# Mutating a minibinder against a Chryseobacterium DUF4325 domain-containing protein

Target sequence: MRKIKINIGGKERVAKLGLGFLEQLTKSENISIIDFLKKFETETLFILPKMLFHSISYNDKIEGLEIDYKLSDVYDWVDDLGIQHETIINFNSAFAESIRTHIPNEEGKKVPQKKVEKK

Starting minibinder sequence: SLEERKEELEEEFEEKAEEVEEEIEKMKETGKGKEKLIELLEDYAKVTKELMKFLKENGLYVEQALTFMEYFNIYLRVIKVLKSN

The two are predicted to dock like this:
């Protein structure tokens, strides 16, 4: 499971990236995993604060920490930093690395051998 | 083959990413090259769109998302350096 430290919203927070965070995000937003992945093409600016909120709140929940912020606060935190801030760029990289390590048989690059058989 | 086509698109995507990154560094050092950087970013966007279309058409949605995230991070770095100059 990937955890990263993120300075945002006035303090150091921990985001946990992986299947638990993805389950929380997709259930909360009432969308499938596939629809979530497709949103990166079209709604990047709005999906990013949701990714931050769910990855941070998921970690706080399993650590037994108080969640005293809501999604609208996370939008404000991103506005305050600026979308091009290194914190945001690093978070995007950590998300990508986490997803890449959870892809089972492709390592993220190859189409499965289809043919194969022959004939 | 699908694998060969995927590799071609990925190589082109990576080559353009490197070209954009090199021009970002030149602009950080000299404060010049804005027009070239914008041209390179436009080319990178086109190559990215082609790779993402291929990935989506073949049901490779995780790779599609990863490709966009890599493009988006480079795009953000371009915006950052343009605002600094």
């Amino acid at each position: 499971m990937r955890k990263i430290k993120i300075n945002i919203g006035g303090k150091e927070r921990v985001a946990k990236l992986g299947l638990g965070f993805l389950e929380q995000l997709t259930k909360s937003e009432n969308i499938s995993i596939i629809d979530f992945l497709k949103k990166f093409e079209t709604e990047t600016l709005f999906i990013l604060p949701k990714m931050l909120f769910h990855s941070i709140s998921y970690n706080d929940k399993i650590e037994g920490l108080e969640i005293d912020y809501k999604l609208s606060d996370v939008y404000d935190w991103v506005d305050d930093l600026g979308i091009q801030h290194e914190t945001i760029i690093n978070f995007n990289s950590a998300f990508a690395e986490s997803i890449r390590t959870h892809i089972p048989n492709e390592e993220g690059k190859k189409v499965p051998q289809k043919k194969v058989e022959k004939k | 083959s699908l694998e060969e086509r995927k590799e071609e698109l990925e190589e082109e995507f990576e080559e353009k990413a490197e070209e954009v990154e090199e021009e970002i560094e030149k602009m950080k050092e000299t404060g010049k090259g804005k027009e070239k950087l914008i041209e390179l970013l436009e080319d990178y966007a086109k190559v990215t769109k082609e790779l993402m279309k291929f990935l989506k058409e073949n049901g490779l949605y995780v790779e599609q998302a990863l490709t966009f995230m890599e493009y988006f991070n480079i795009y953000l770095r371009v915006i950052k350096v343009l605002k600094s100059n």

All structures and all gains or losses in binding described here were predicted by computation, and none was checked by measurement.

## Trial 1: M52→Y + L60→Q

M52→Y + L60→Q was predicted to be severely damaging relative to the starting design. Binder M52, in the second helix, had packed against target E41, while binder L60, in the following loop, had made no consistent contact with the target. The variant could not be placed on the target with confidence. A rigid tyrosine ring may have fitted poorly where a flexible methionine had been, or the loop may have needed its leucine, but the two effects could not be separated. Both mutations were discarded.

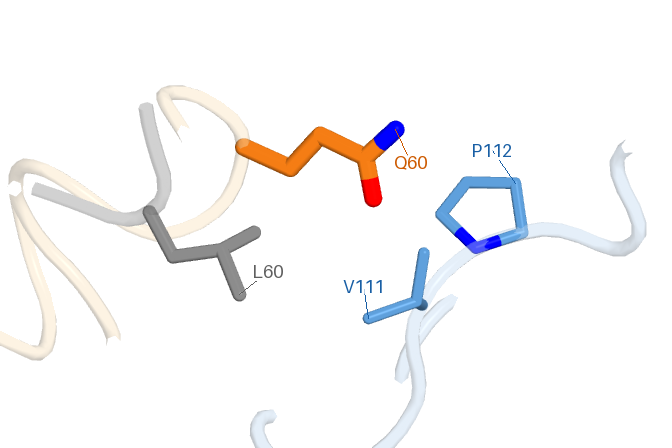
L60→Q near target V111 and P112, with the variant laid onto the earlier design's pose, the old side chain in gray, the new one in orange and target residues in blue. Dashes in these pictures mark polar contacts in a single prediction; the description keeps to bonds found in a majority of the models.

## Trial 2: F72→K

By the score, F72→K was far inferior to the starting design. Binder F72, in the third helix, had rested its ring against target T44, and with lysine there no reliable binding arrangement emerged. Burying a charged group means stripping away its water, so lysine was probably ill suited to a site that had held a nonpolar ring. Phenylalanine was retained.

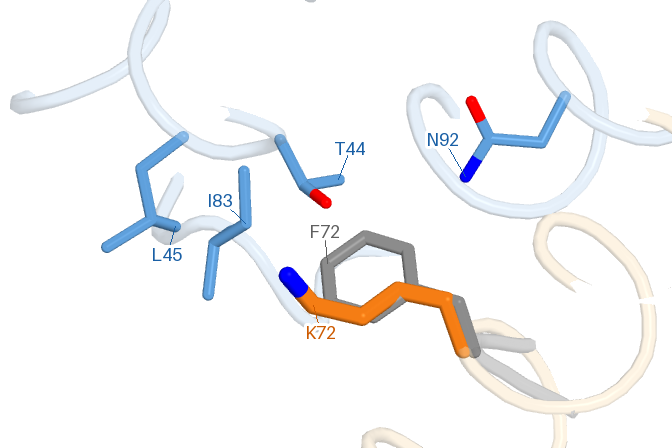
F72→K with target T44, L45, I83 and N92, the variant superimposed on the earlier design's pose.

## Trial 3: E3→W + L76→S

The pair E3→W + L76→S was predicted to be damaging. Binder E3, in the first helix, had only grazed target V111, and tryptophan found no stable partner. In the third helix, binder L76 had packed against target I83, Q84 and I89, of which the small, polar serine reached only I89. Binder V62 also lost its contact with target I103. Reduced nonpolar packing at position 76 was a plausible cause, although the tryptophan may have contributed. Neither mutation was kept.

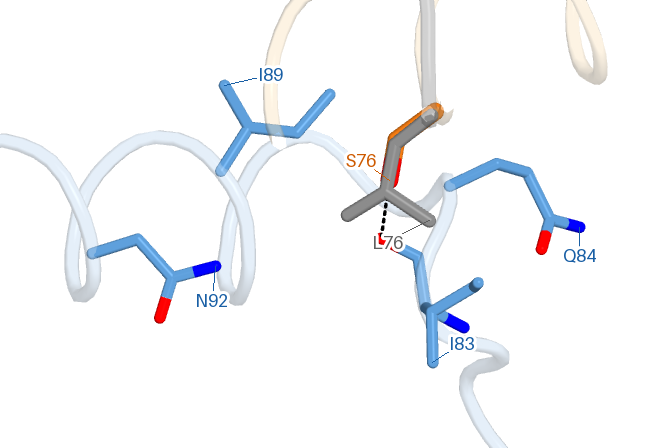
L76→S with target I83, Q84, I89 and N92.

## Trial 4: N73→D

N73→D gave a design inferior by the score to the starting one. Binder N73, in the third helix, had hydrogen-bonded to the backbone of target I89 and to N92 and S93, while packing against I89 and N92. The aspartate variant had no dependable modelled position on the target. Aspartate has nearly the shape of asparagine, but it is charged and normally only accepts hydrogen bonds, whereas an amide can also donate them. The result suggested that this site needed more than the right shape, and asparagine stayed.

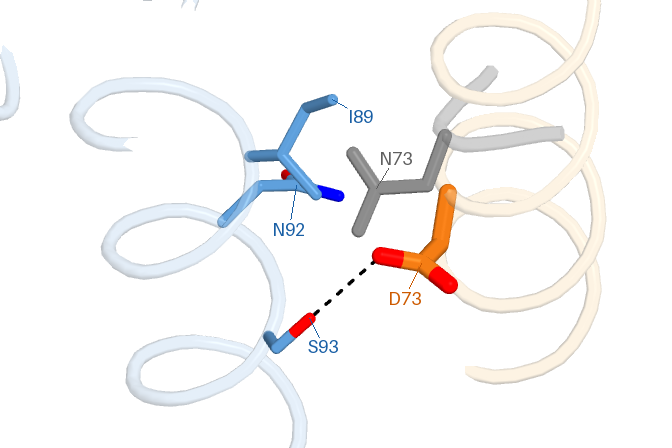
N73→D with target I89, N92 and S93.

## Trial 5: K6→E + K56→R

K6→E + K56→R was predicted to be tolerated, with no clear gain. Binder K6, in the first helix, had made marginal contact with target K109, and glutamate formed no lasting interaction despite its complementary charge. In the second helix, arginine preserved the salt bridge from binder position 56 to target E41. One mutation thus removed little and the other exchanged like for like. The starting design remained the best design so far.

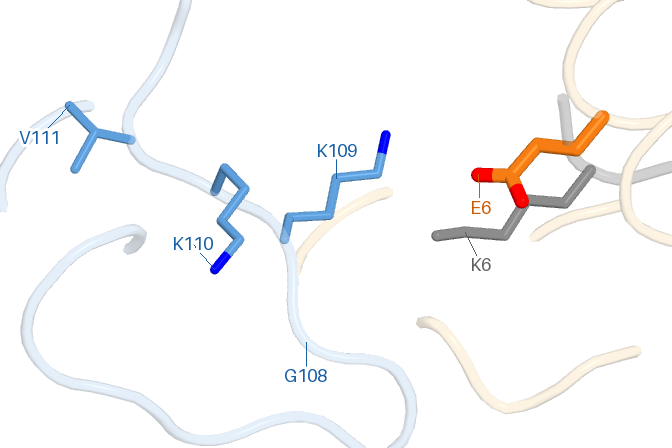
K6→E beside target G108, K109, K110 and V111.

## Trial 6: K56→H + F68→M

The score was essentially unchanged by K56→H + F68→M. Histidine at binder position 56 replaced the salt bridge to target E41 with a hydrogen bond and packed against K38 and E41. In the third helix, methionine covered target F40 and T44, as binder F68 had. Elsewhere, binder Q64 gained packing against target E41, and binder A65 lost contact with target L37. The salt bridge and the aromatic ring appeared replaceable, at least together, but the pair was not adopted.

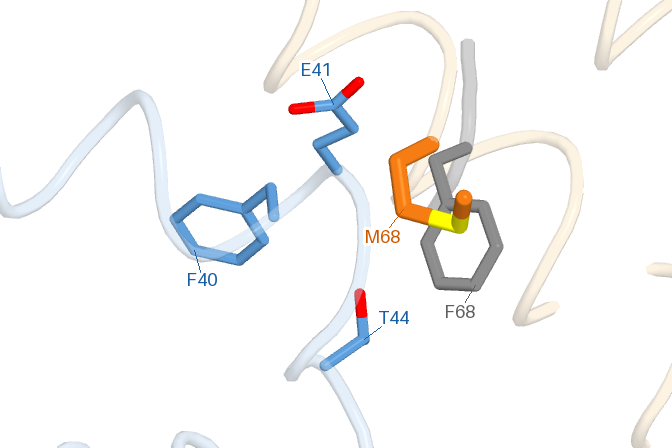
F68→M with target F40, E41 and T44.

## Trial 7: N73→E

For N73→E, the prediction was a damaging effect. Glutamate still packed against target I89 and hydrogen-bonded to S93, but it lost the bond to the I89 backbone and the contacts with N92. Nearby, binder M69 exchanged target N92 for A96, and binder A65 lost target F40. Like aspartate, glutamate lacks the amide's hydrogen-bond donor, which may explain why it reproduced only part of the network. The mutation was rejected.

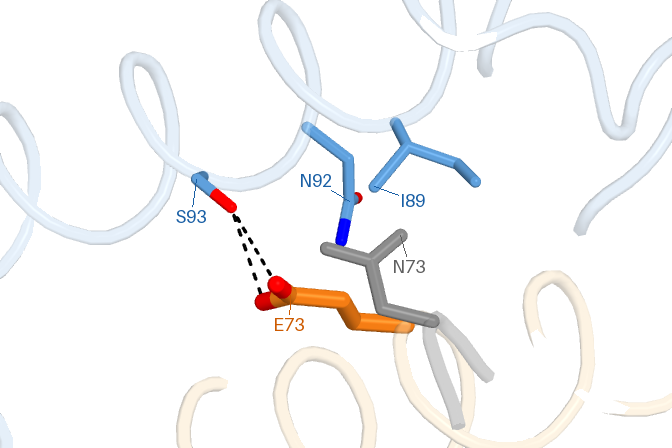
N73→E with target I89, N92 and S93.

## Trial 8: E63→M + M69→I

With E63→M + M69→I, the design was far superior by the score. Both positions lay in the binder's third helix. Binder E63 had scarcely reached target K109, whereas M63 formed a backbone hydrogen bond with target E106. Binder M69 had packed against target F40 and N92, and isoleucine kept both while adding F95 and A96.

The binder also shifted on the target. Its V62 gained packing and a backbone hydrogen bond with target E106, while the salt bridge from binder K56 to target E41 and the contact of binder A65 with target F40 disappeared. The branched isoleucine may have filled the nonpolar surface better, and removing a negative charge may have eased the approach to the acidic E106. Neither mutation was tested alone, so the credit belonged to the pair. This variant became the best design so far.

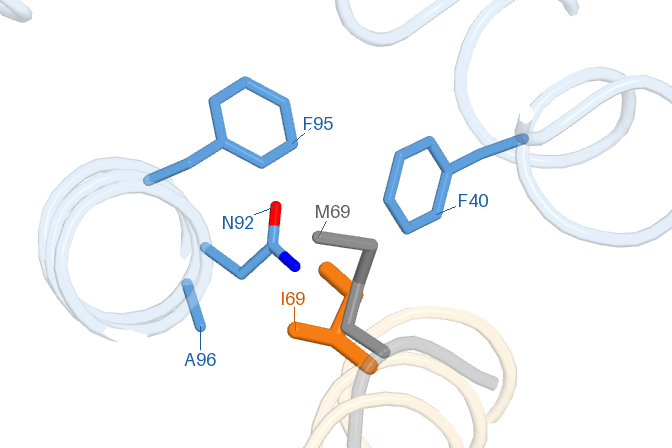
M69→I with target F40, N92, F95 and A96.

## Trial 9: N73→E

Introduced into the design carrying M63 and I69, N73→E was predicted to be severely damaging. Binder N73 had kept its hydrogen bonds to target I89, N92 and S93 through the shift, and without it the model settled on no convincing complex. The improvement elsewhere apparently had not made this polar network dispensable. Asparagine was kept.

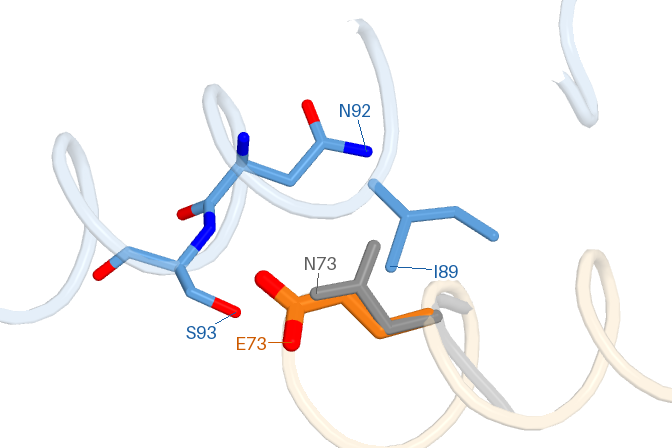
N73→E with target I89, N92 and S93, the variant overlaid on the earlier design's pose.

## Trial 10: A65→F

A65→F was predicted to be advantageous. Alanine at this position in the binder's third helix had touched only target L37, while phenylalanine reached L37, F40, F95 and I99. Some neighboring contacts were lost: binder V62 with target I103, binder L66 with target I99, and binder I69 with target F95. A single large ring seated among aliphatic and aromatic side chains seemed to be worth more than those contacts, probably because it filled space that alanine had left open. F65 was carried forward.

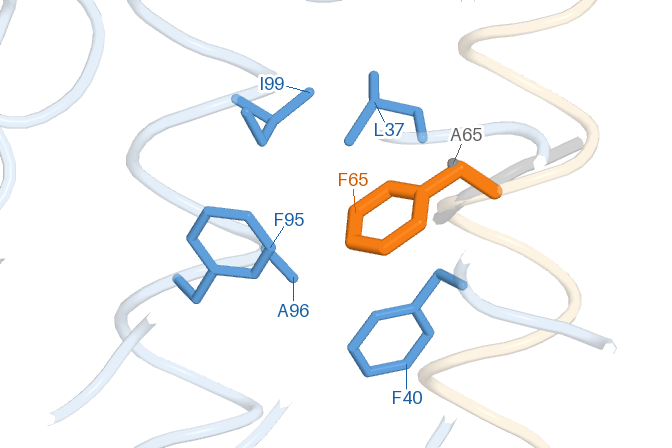
A65→F among target L37, F40, F95, A96 and I99.

## Trial 11: N73→I

Against the best design so far, N73→I was inferior by the score. Isoleucine packed against target N92 and S93 but made none of asparagine's hydrogen bonds, and the binder moved. Binder V62 and L66 regained target I103 and I99, and binder E70 formed a salt bridge with target R100. However, binder L2 lost target V111, binder L60 lost its packing on target E106, and binder V62 lost its backbone bond to E106. Since an uncharged replacement also fared worse, charge alone was unlikely to explain the sensitivity of position 73. The amide's bonding pattern was a better explanation, and the mutation was dropped.

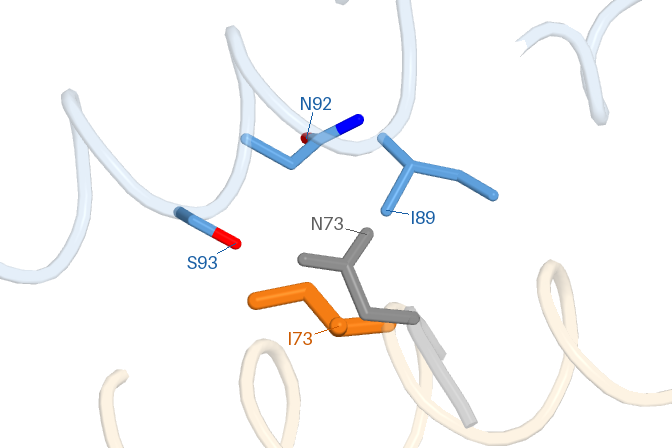
N73→I with target I89, N92 and S93.

## Trial 12: Q64→S

The mutation Q64→S produced a design superior by the score. Binder Q64, in the third helix, had hydrogen-bonded to target E41, and serine preserved that interaction with a much shorter side chain. The adjacent binder F65 gained a backbone hydrogen bond to E41 as well. The smaller residue may have let the carboxylate approach the main chain near the start of the helix, where backbone NH groups are often free to donate. S64 joined M63, F65 and I69 in the best design so far.

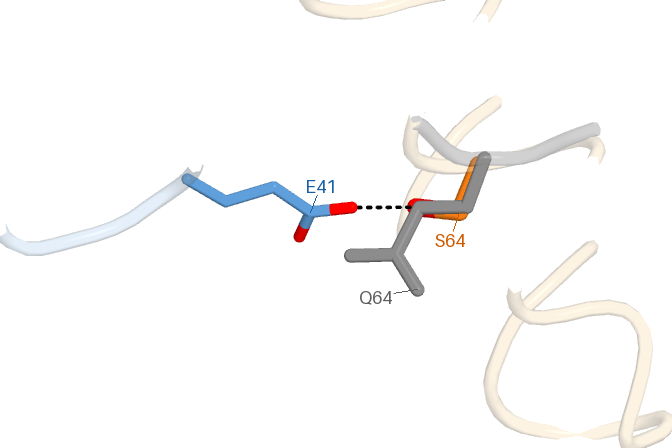
Q64→S with target E41.

## Trial 13: F72→L + N85→Q

F72→L + N85→Q was predicted to be tolerated. Binder F72 had by then been packing against target T44 and L48, and leucine packed against T44 and F40 instead. Binder N73 lost its packing on target N92, while neither residue at position 85, the binder's C-terminus, engaged the target consistently. Set beside the lysine result, this suggested that position 72 needed nonpolar bulk but not necessarily a ring. With no gain, the pair was left out.

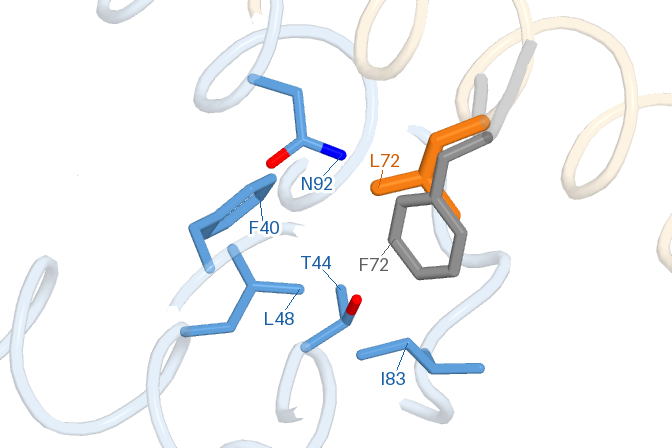
F72→L with target F40, T44, L48, I83 and N92.

## Trial 14: E3→D

E3→D left the score about where it had been. In the best design so far, binder E3 had hydrogen-bonded to the backbone of target V111. The shorter aspartate kept this bond and added packing against target K110. That extra contact on a target loop brought no evident benefit, and glutamate remained.

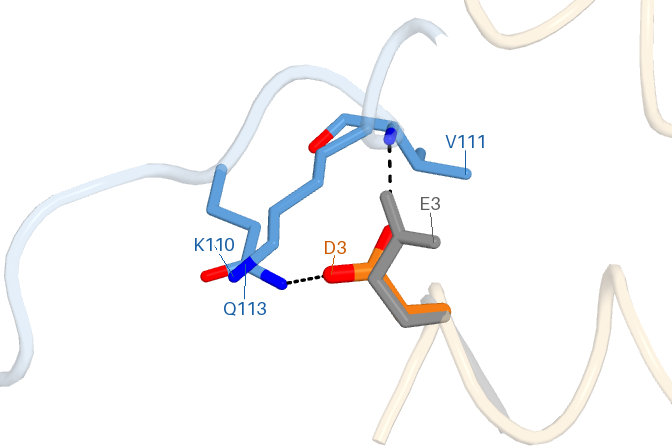
E3→D beside target K110, V111 and Q113.

## Trial 15: E3→Q

E3→Q was also predicted to be tolerated. Glutamine maintained the hydrogen bond to the backbone of target V111, so the negative charge at binder position 3 seemed unnecessary. Here, unlike at position 73, an acid and its amide appeared interchangeable. The best design so far was unchanged.

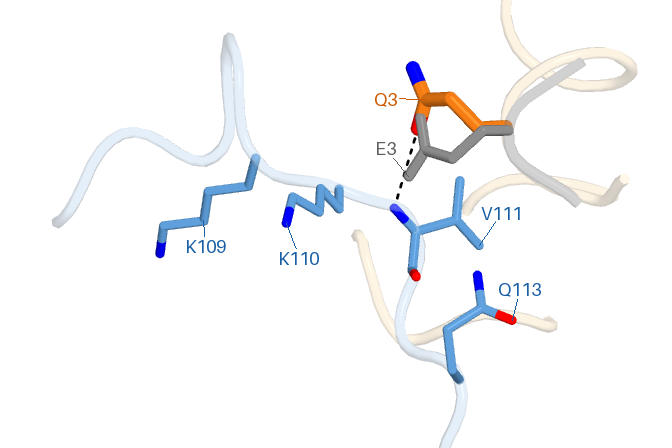
E3→Q beside target K109, K110, V111 and Q113.

## Trial 16: N73→E + K80→L

The combination N73→E + K80→L was far inferior by the score. Glutamate packed against target S93 and hydrogen-bonded to its backbone, but lost asparagine's contacts with I89 and N92. Near the end of the third helix, leucine kept the packing of binder K80 against target Q84 but could not form its salt bridge with E86. Because N73→E alone had been predicted to damage earlier designs, it could have accounted for much of the decline, and the cost of K80→L remained uncertain. Both were discarded.

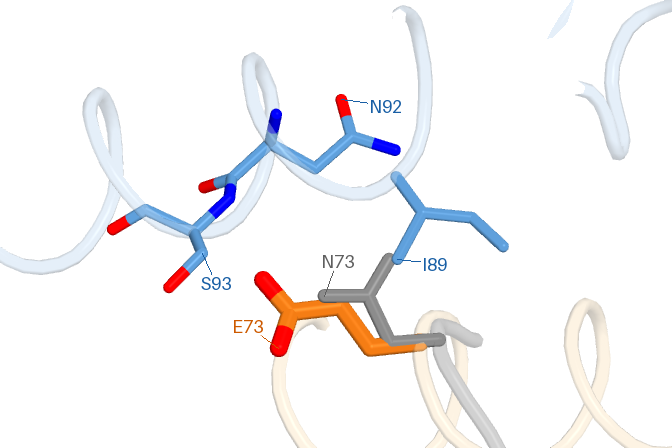
N73→E with target I89, N92 and S93.

## Trial 17: L76→I + R77→I

A damaging effect was predicted for L76→I + R77→I. Isoleucine at binder position 76 kept target Q84 and I89 but no longer reached I83. At binder position 77, isoleucine packed against target I89, which arginine had only brushed. Binder N73 lost its packing on target N92, and binder K80 lost its salt bridge with target E86. Both replacements tried for L76 had forfeited I83, hinting that leucine's shape mattered, although each came with a second mutation. The pair was not retained.

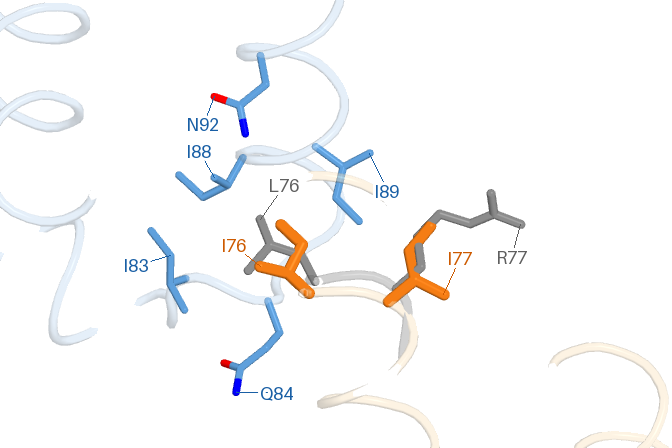
L76→I + R77→I with target I83, Q84, I88, I89 and N92.

## The final design

The best design overall came from trial 12 and carried E63→M + Q64→S + A65→F + M69→I. It was far superior to the starting design by the score, and its interface was predicted with confidence.

Final sequence: SLEERKEELEEEFEEKAEEVEEEIEKMKETGKGKEKLIELLEDYAKVTKELMKFLKENGLYVMSFLTFIEYFNIYLRVIKVLKSN

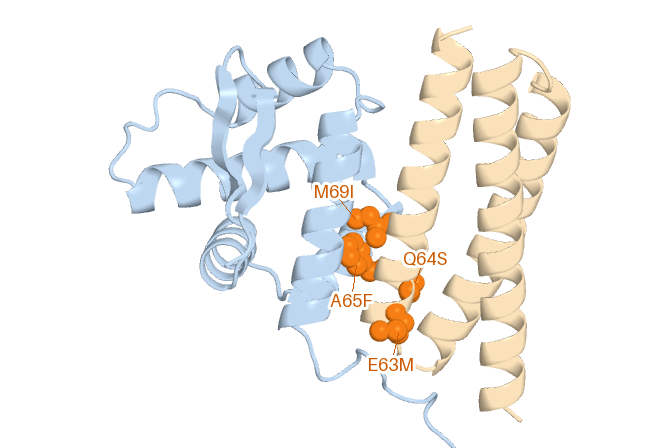
The whole final complex, with the target in pale blue, the binder in pale orange and the side chains that differ from the start as orange spheres.

## What this target wants from a binder

The predictions favored an interface carried mainly by the binder's third helix, with nonpolar side chains covering target L37, F40, F95, A96 and I99. Phenylalanine was preferred to alanine at binder position 65, and isoleucine at 69 was favored in combination with methionine at 63. Binder positions 68 and 72, over target T44, suited sizable nonpolar residues, aromatic or otherwise, and leucine at 76 best covered target I83, Q84 and I89.

Among polar residues, the predictions most consistently favored asparagine at binder position 73, bonded to target I89, N92 and S93. They also favored a short serine at 64 facing target E41. In the final model, binder residues 61 to 63 made backbone hydrogen bonds with target E106, and binder K56 and K80 formed salt bridges with target E41 and E86. Binder positions 3 and 56 accepted several polar side chains.

The predictions argued against acidic residues or isoleucine at binder position 73 and against lysine at 72. Less certainly, because the mutations came in pairs, they discouraged replacing binder L76 or combining M52→Y with L60→Q.